# Editing an antibody against a DUF86 domain-containing protein

The starting design is an antibody Fv set against a mostly helical face of a DUF86 domain-containing protein from the Bacteroidota/Chlorobiota group. All structures and binding effects here are computed, not measured: they reflect how a structure predictor judges each interface.

Target: MTLKKRNYRIYLEDIHLSMTRIVEYVGDISFDGFKQNHLIIDAVVRNFEIIGEASKNIPEQIKEKYPEIPWKKMYSLRNLMSHEYFGVDYEMIWEIITSDLPQNIKDMSKILKAE

Starting design: VH: QVQLQQPGAEVVKPGASVRLSCKASGYTFTLFVINWVKQRPGQGLEWIGNIDPEDGETNHNEKFKSKATLTADTSSSTAYMQLSSLTSDDSAVYYCARTALLQPVPPYWGQGTTLTVSS VL: DVQMTQSPASLSVSVGETVTITCRASENIYSDLAWYQQKQGKSPQLLVYAASYLQAGVPSRFSGSGSGTQYSLKINSLQSEDFGSYYCQHSEGYIITFGSGTKLEIK

Backbone model:
């Protein structure tokens, strides 16, 4: 089966853009500031959902080519946020934003240049 | 607070099997991968394999594929590793370790179980 | 499979010195490399991930660098609490490989 690179590139761009938006929305606020800002929280949650949904549309051959991207866990996170928004673990989300996303954004930038 | 609780020690006889436990708390158990790591006395760290509790998917270091069976019980938030056909070479400390969500790097480790295989 | 070679195997140094530990991969690992510290009788503790990102709570005297097949952990102005063993770790997807380790002893 032959996959057209152009079709899935849109989803790679969506993932990268949404990751970048999350970091931008959080900016330099503290964790306490994050927890108290429901507008930023909702925007962050929405963008994690976009990331997860876009990852579902990436062809398996591309996922196998770039195993450094946590494709499966991006979708798992989207599922959690859709089912658990009253019980959202803000510490976990904050850890993902501050500890995981910076490298994820770099990896997505590299992939977008190669594809 | 993320915690991975392991029994401190197990003593077993050669030829037997043992099941080591890793009880998780302080986070959504099904969301994160649990790794198992072996360390013989005075030796380095050796990756055994991992399990994703969400769907039960496992990966193994080929060296341990026939030695270790990895399972997870989502109702008790506990990961298990069964080691079979034990020999003195299996005497080691065994750690469980939870990954970060979007990085396959484990920042959270259990205290380890010291397994002694002795006649 | 990627193989990780770590050097030196052991090192004796004095408090206040600067230490560099090296990890070499058998192929390009694209900065997918972490560093751990393990003190005697304790679990490993993550120091650095993605070759150069410092884990929260880790003192700034620790730094990681490198690219391609060669990576380093640097400890500036060594403190007495820094002795122990150090391991690099590569991951390819969810497959993990540890380096052989470096035992850091205080002279």
């Amino acid at each position: 089966m032959t996959l057209k690179k152009r079709n899935y590139r849109i989803y790679l761009e969506d993932i990268h853009l949404s990751m970048t938006r999350i970091v931008e929305y959080v900016g330099d606020i503290s964790f306490d500031g994050f927890k108290q800002n429901h507008l930023i929280i909702d925007a962050v949650v929405r963008n994690f959902e976009i990331i997860g949904e876009a990852s579902k549309n990436i062809p398996e051959q591309i996922k196998e080519k770039y195993p450094e991207i946590p494709w499966k866990k991006m979708y798992s996170l989207r599922n959690l946020m859709s089912h658990e928004y009253f019980g959202v673990d803000y510490e976990m989300i904050w850890e993902i934003i501050t500890s995981d996303l910076p490298q994820n954004i770099k990896d997505m930038s590299k992939i977008l240049k190669a594809e | 607070q993320v915690q991975l609780q392991q029994p401190g020690a197990e003593v077993v006889k050669p030829g037997a099997s043992v099941r080591l436990s890793c009880k998780a708390s302080g986070y959504t158990f099904t969301l994160f991968v649990i790794n198992w790591v072996k360390q013989r006395p005075g030796q380095g760290l050796e990756w055994i394999g991992n399990i994703d509790p969400e769907d039960g998917e496992t990966n193994h270091n080929e060296k341990f594929k026939s030695k270790a069976t990895l399972t997870a019980d989502t109702s008790s938030s506990t990961a298990y590793m069964q080691l079979s056909s034990l020999t003195s070479d299996d005497s080691a400390v065994y750690y469980c370790a939870r990954t970060a969500l979007l990085q396959p790097v484990p920042p959270y480790w259990g205290q380890g179980t010291t397994l002694t295989v002795s006649s | 499979d990627v193989q990780m070679t770590q050097s030196p195997a052991s090192l004796s140094v004095s408090v206040g010195e600067t230490v560099t530990i090296t990890c070499r991969a058998s192929e390009n690992i694209y900065s997918d490399l972490a560093w751990y510290q393990q003190k005697q009788g304790k679990s490993p503790q993550l120091l650095v991930y993605a070759a150069s990102y410092l884990q929260a709570g880790v003192p700034s005297r620790f730094s990681g660098s490198g690219s391609g097949t060669q990576y380093s952990l640097k400890i500036n102005s060594l403190q007495s609490e820094d002795f122990g063993s150090y391991y690099c770790q590569h991951s390819e997807g969810y497959i993990i490989t540890f380096g052989s380790g470096t035992k850091l002893e205080i002279k």

Antibody residues carry H: or L: and are numbered sequentially along each chain; unprefixed residues belong to the target. In CDR-H2, H:Asp52, H:Glu54, H:Asp55 and H:Glu57 pair with Lys72 and Lys73. In CDR-H3, H:Leu101 and H:Leu102 cover a patch including Pro70, Met74, Leu77 and Ile96. The light chain lies along the helix from Ser99 to Asp107.

Each variant is built on and compared with the reference, the best design so far.

## H:leucine 31 to arginine, H:phenylalanine 32 to leucine, L:tyrosine 94 to leucine

Q: Both CDR-H1 residues touch Met92, H:Leu31 also meets Lys73 and Ser76, and L:Tyr94 grazes Pro70 and Lys73. What happens?

A: Predicted affinity falls sharply. No reliable pose emerges, so contacts cannot explain why.

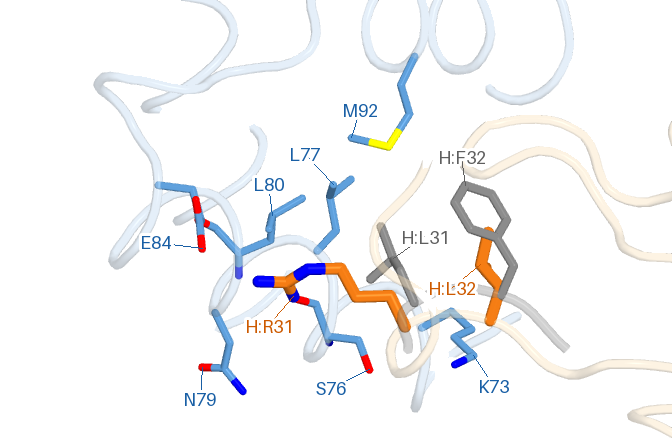
H:leucine 31 to arginine and H:phenylalanine 32 to leucine on the reference pose near Ser76 and Met92, with old side chains gray, new ones orange and target residues blue. Throughout, dashed lines are the polar contacts of just the one model drawn; the text follows the consensus of the predictions, so the two can differ.

## H:glutamine 103 to tyrosine, L:alanine 50 to leucine

Q: Both residues contact the target's Gln103, and H:Gln103 also meets Asp100. What does added bulk do?

A: It is predicted to be very damaging. H:Tyr103 keeps those partners and L:Leu50 adds Pro102, but L:Tyr49 loses its Ser99 hydrogen bond and L:Tyr53 its packing against Lys106. Crowding may displace the light chain.

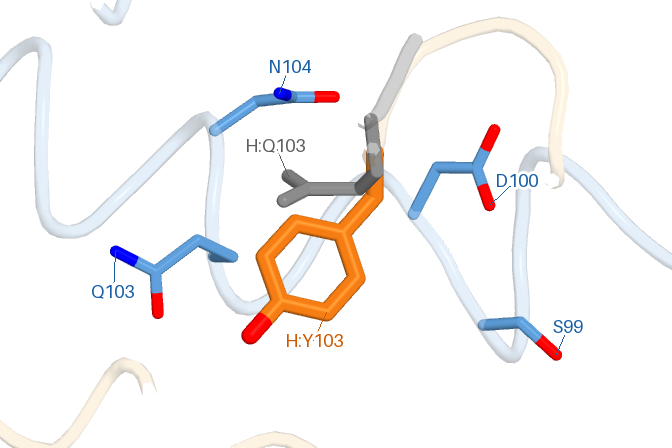
H:glutamine 103 to tyrosine beside Asp100 and Gln103.

## H:valine 33 to isoleucine, H:alanine 100 to leucine, L:aspartate 32 to asparagine

Q: H:Val33 grazes Lys73, H:Ala100 grazes Asp100, and L:Asp32 sits near the like-charged Asp107. How does this variant fare?

A: It ranks better and becomes the reference. H:Ile33 packs against Lys73, H:Leu100 spans Glu95, Ser99 and Asp100, and H:Arg98 gains a salt bridge to Glu95. Fuller packing and the neutral L:Asn32 may both help.

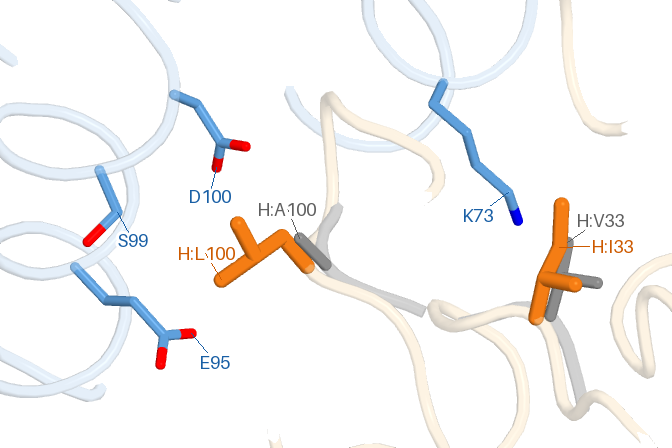
H:alanine 100 to leucine and H:valine 33 to isoleucine with Lys73, Glu95, Ser99 and Asp100.

## H:isoleucine 33 to valine, H:aspartate 55 to tyrosine, H:leucine 101 to proline

Q: H:Ile33 touches Lys73, H:Asp55 pairs with Lys72, and H:Leu101 covers Lys73, Leu77 and Ile96. What follows?

A: A much weaker binder is expected. H:Tyr55 touches Lys72 and bonds to Ser76, but both it and H:Asp52 lack a Lys72 salt bridge. H:Pro101 leaves Leu77 and H:Val33 loosens from Lys73. Lost charge pairing and packing probably combine.

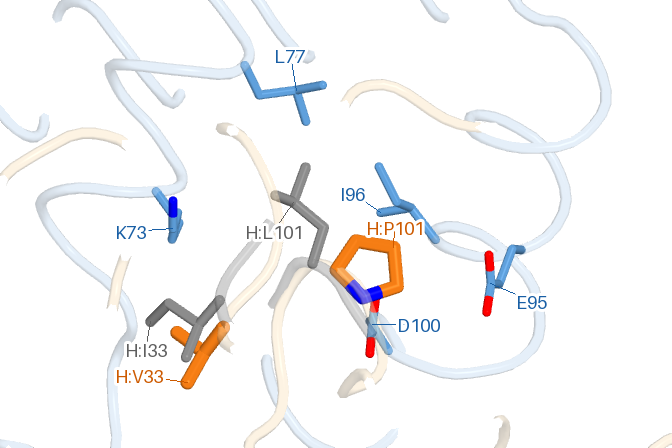
H:leucine 101 to proline and H:isoleucine 33 to valine near Lys73, Leu77 and Ile96.

## H:arginine 98 to serine, H:glutamine 103 to valine, L:tyrosine 30 to aspartate, L:glycine 93 to glutamine

Q: H:Arg98 pairs with Glu95, H:Gln103 bonds to Ser99 and Asp100, L:Tyr30 meets Gln103 and Lys110, and L:Gly93 skims Pro67 and Glu68. What is the effect?

A: The variant ranks far worse. Its pose is too uncertain to interpret, though serine and valine cannot reproduce the old side chains' polar bonds.

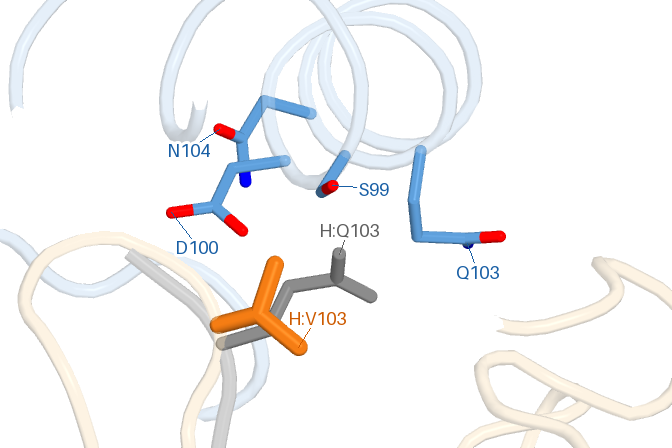
H:glutamine 103 to valine near Ser99 and Asp100.

## H:leucine 31 to arginine, L:tyrosine 30 to serine, L:tyrosine 49 to glutamine

Q: H:Leu31 rests on Ser76 and Met92, L:Tyr30 on Lys110, and the framework residue L:Tyr49 meets Thr98 and Ser99. How does the ranking respond?

A: The edits are predicted to be tolerated, without gain, so the reference stays. H:Arg31 reaches Leu80, L:Ser30 bonds to Lys110, and L:Gln49 bonds to the Ser99 backbone, perhaps offsetting lost packing. Arginine alone therefore seems unlikely to explain the first variant's result.

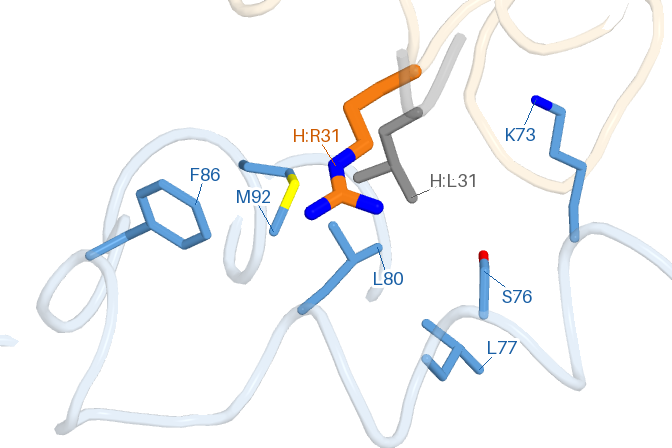
H:leucine 31 to arginine among Ser76, Leu80 and Met92.

## H:phenylalanine 32 to tyrosine, H:glutamine 103 to threonine

Q: H:Phe32 lies against Met92, while H:Gln103 bonds to the Ser99 backbone and touches Asp100 and Gln103. What changes?

A: Predicted affinity rises, and both edits are kept. H:Tyr32 only brushes Met92 and Lys73, but H:Thr103 adds a side-chain hydrogen bond to Asp100. The light chain gains packing on Thr98, Gln103 and Lys106, possibly because compact threonine leaves room.

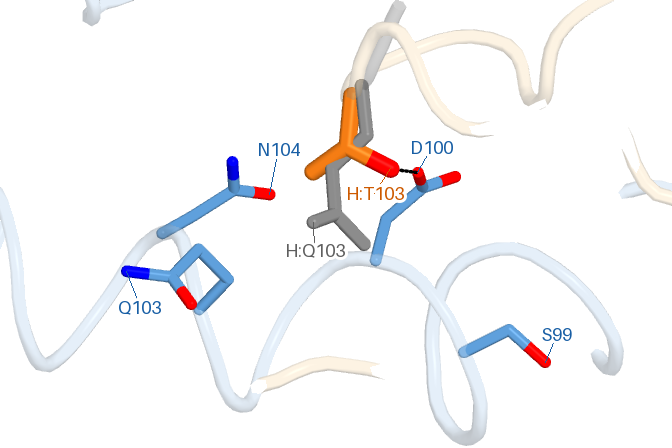
H:glutamine 103 to threonine beside Asp100 and Gln103.

## H:glutamate 54 to histidine, H:aspartate 55 to lysine, L:asparagine 32 to lysine

Q: The two acids pair with Lys73 and Lys72 respectively, and L:Asn32 touches Gln103. How do these charge changes fare?

A: The variant is less likely to bind, by the model. L:Lys32 forms a salt bridge with Asp107, but both new heavy-chain residues disengage and H:Asp52 loses Lys72. Weakening the acidic loop probably outweighs the gain.

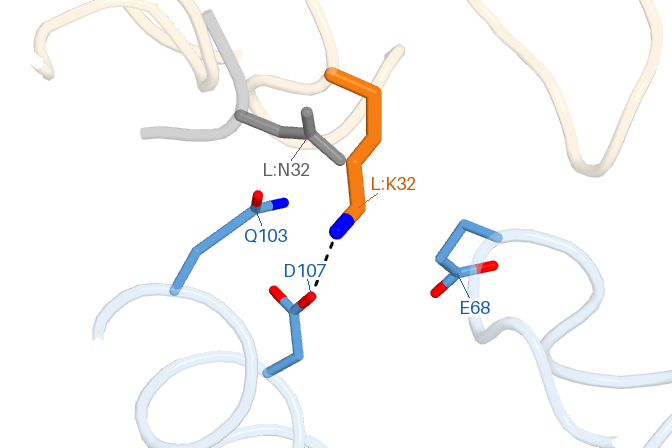
L:asparagine 32 to lysine near Gln103 and Asp107.

## H:threonine 30 to glutamine, H:leucine 100 to lysine, H:leucine 102 to threonine, L:tyrosine 30 to isoleucine

Q: H:Thr30 grazes Lys73, H:Leu100 spans Glu95, Ser99 and Asp100, H:Leu102 covers Pro70, Met74 and Ile96, and L:Tyr30 meets Gln103 and Lys110. What results?

A: Predicted affinity falls steeply. H:Lys100 retains only Ser99, H:Thr102 bonds to Asn104 but leaves Pro70 and Ile96, and L:Ile30 loses the backbone bond to Gln103. New polar bonds apparently cannot replace the leucines' packing.

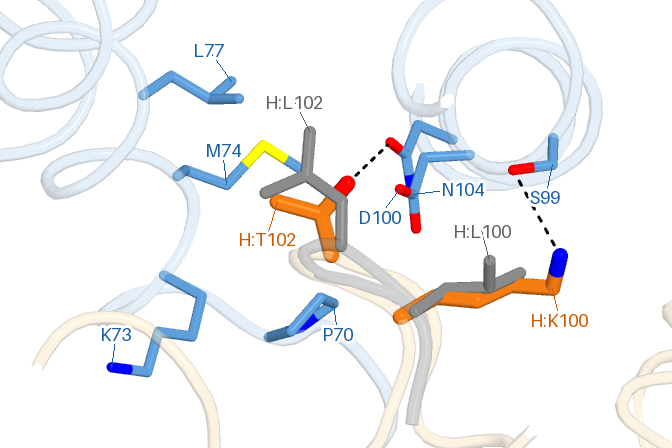
H:leucine 102 to threonine and H:leucine 100 to lysine near Met74, Ser99 and Asn104.

## H:aspartate 52 to tyrosine, L:tyrosine 94 to phenylalanine

Q: H:Asp52 pairs with both Lys72 and Lys73, while L:Tyr94 skims Pro70 and Lys73. What do the replacements do?

A: A weaker binder is expected. L:Phe94 settles against Pro70 and H:Tyr52 against Lys73, but the aspartate's salt bridges vanish and H:Glu54 loses its bonds too. These lysines seem to prefer acidic partners.

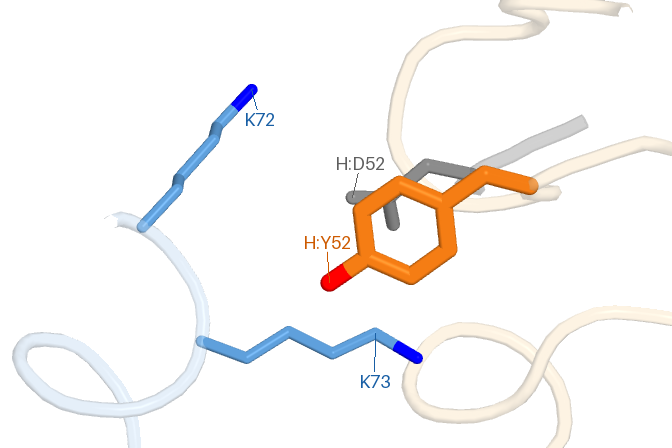
H:aspartate 52 to tyrosine beside Lys72 and Lys73.

## H:leucine 101 to alanine, H:leucine 102 to alanine

Q: These leucines cover Pro70, Met74, Leu77 and Ile96, and the H:Leu102 backbone bonds to Asp100 and Asn104. What does shortening them do?

A: It is predicted to be severely damaging. The antibody adopts another pose, with the alanines near Pro67 and Pro70. The pair likely anchors the interface.

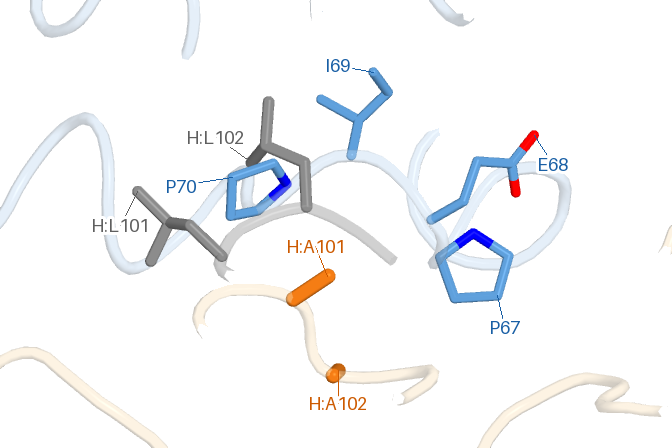
H:leucine 101 to alanine and H:leucine 102 to alanine, overlaid near Pro67 and Pro70.

## H:tyrosine 32 to arginine, L:tyrosine 30 to serine

Q: H:Tyr32 brushes Lys73 and Met92, and L:Tyr30 meets Gln103 and Lys110. How does this pair rank?

A: It ranks far worse. H:Arg32 pairs with Glu95 and L:Ser30 bonds to Lys110, but backbone bonds to Lys73 and Gln103 disappear, as does H:Thr103's packing. Serine was tolerated in an earlier combination, so suspicion falls on arginine; an aromatic ring here may support the loops.

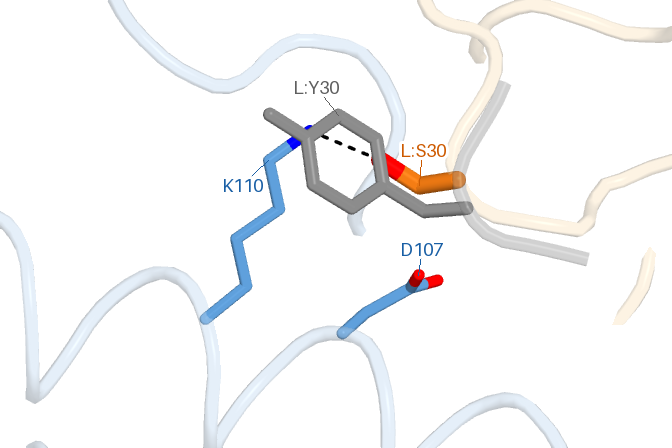
L:tyrosine 30 to serine near Asp107 and Lys110.

## H:leucine 100 to glycine, H:leucine 102 to aspartate, L:tyrosine 30 to glutamate, L:tyrosine 94 to phenylalanine

Q: The leucines flank Asp100, with H:Leu102 on the hydrophobic patch; L:Tyr30 touches Lys110 and L:Tyr94 grazes Pro70. What happens?

A: The model finds binding much less likely. The pose changes: H:Asp102 pairs with Lys63, L:Phe94 meets Lys72 and Tyr75, and L:Glu30 has no lasting contact. Burying an acid beside Met74 and Asp100 would probably be costly.

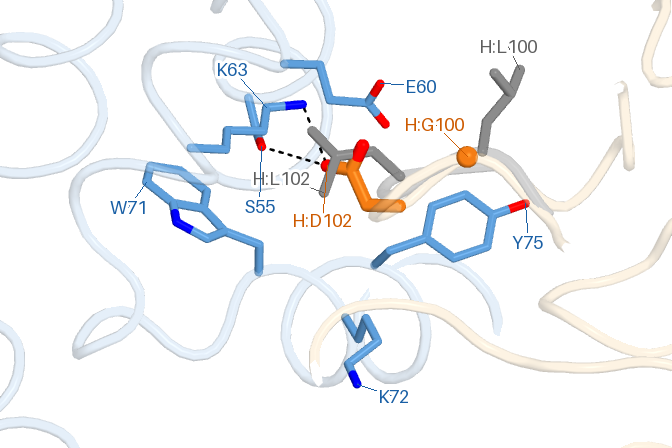
H:leucine 102 to aspartate and H:leucine 100 to glycine, overlaid near Glu60, Lys63 and Tyr75.

## H:threonine 30 to serine, H:proline 104 to glycine, L:tyrosine 30 to asparagine, L:serine 31 to glycine

Q: H:Thr30 grazes Lys73, H:Pro104 has no stable contact, L:Tyr30 meets Gln103 and Lys110, and L:Ser31 touches Lys106. What do smaller residues do?

A: They are predicted to be advantageous, and this variant becomes the reference. L:Asn30 keeps the old contacts and adds hydrogen bonds to Asp107 and the Lys106 backbone, while L:Tyr94 packs against Pro70 and Lys73. The glycines may let the loops settle, but no edit can be credited alone.

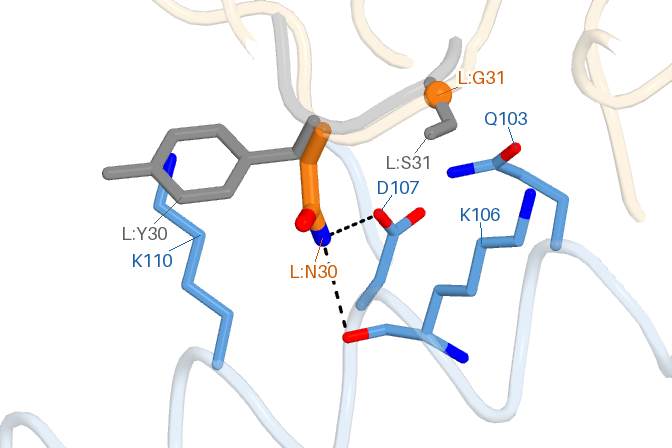
L:tyrosine 30 to asparagine and L:serine 31 to glycine with Lys106, Asp107 and Lys110.

## H:aspartate 52 to alanine, H:aspartate 55 to glycine, L:asparagine 30 to leucine, L:tyrosine 49 to glutamine

Q: The aspartates hold Lys72 and Lys73, L:Asn30 bonds to Lys106 and Asp107, and L:Tyr49 meets Thr98 and Ser99. What follows?

A: Predicted affinity falls. H:Ala52 and H:Gly55 lose touch with the target, H:Glu54 releases Lys73, and L:Leu30 lacks asparagine's extra bonds. L:Gln49 retains Ser99, so the polar losses elsewhere are the likelier cause.

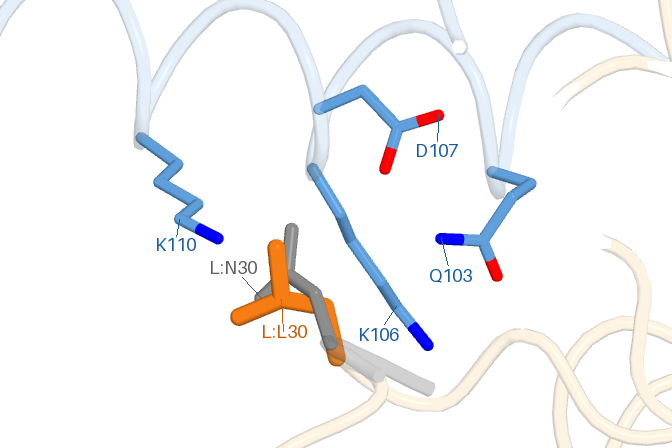
L:asparagine 30 to leucine near Lys106, Asp107 and Lys110.

## H:leucine 102 to phenylalanine, H:tyrosine 108 to phenylalanine, L:tyrosine 49 to histidine

Q: H:Leu102 covers the hydrophobic patch, H:Tyr108 bonds to Glu95, and L:Tyr49 meets Thr98 and Ser99. What is the effect?

A: The ranking is about level, and the reference stays. H:Phe102 additionally reaches Phe48 and Leu77, and L:His49 bonds to the Thr98 and Ser99 backbones. H:Phe108 loses the Glu95 bond, so gains and losses may cancel.

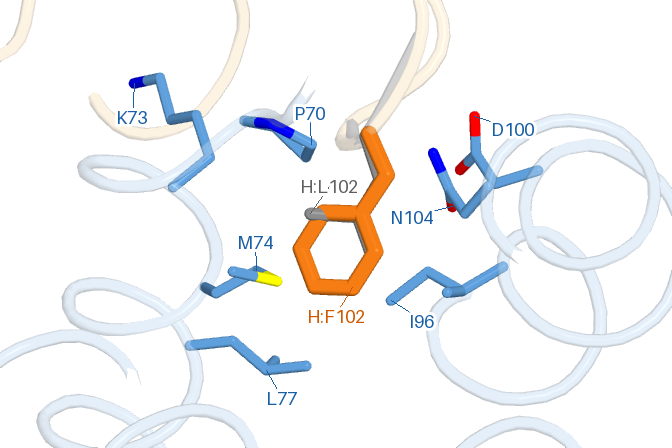
H:leucine 102 to phenylalanine among Pro70, Met74, Leu77 and Ile96.

## The resulting design and the target's preferences

The best design is the variant that introduces L:Asn30. It ranks far better than the start and has a confidently predicted interface. It carries H:Ser30, H:Tyr32, H:Ile33, H:Leu100, H:Thr103, H:Gly104, L:Asn30, L:Gly31 and L:Asn32.

Its sequence: VH: QVQLQQPGAEVVKPGASVRLSCKASGYTFSLYIINWVKQRPGQGLEWIGNIDPEDGETNHNEKFKSKATLTADTSSSTAYMQLSSLTSDDSAVYYCARTLLLTGVPPYWGQGTTLTVSS VL: DVQMTQSPASLSVSVGETVTITCRASENINGNLAWYQQKQGKSPQLLVYAASYLQAGVPSRFSGSGSGTQYSLKINSLQSEDFGSYYCQHSEGYIITFGSGTKLEIK

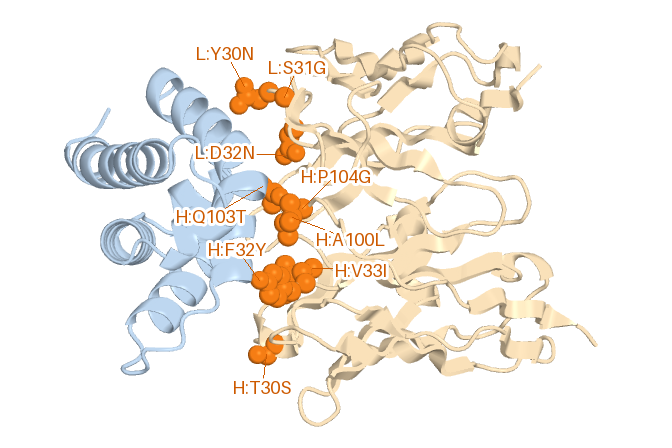
The whole complex, with the target pale blue, the binder pale orange and side chains that differ from the start as orange spheres.

Since edits come in groups, individual preferences are inferences. The predictions favor a hydrophobic CDR-H3 core: leucine at H:100 and H:101, and leucine or phenylalanine at H:102. They favor acids at H:52, H:54, H:55 and H:57 facing Lys72 and Lys73, with H:Ile33 alongside, and H:Arg98 and H:Tyr108 facing Glu95. Compact, neutral polar residues suit the helix around Asp100 and Asp107: threonine at H:103 and asparagine at L:30 and L:32.

The predictions disfavor shrinking or charging the CDR-H3 leucines, removing the CDR-H2 acids, adding bulk at H:103 and L:50 together, and losing the aromatic ring at H:32.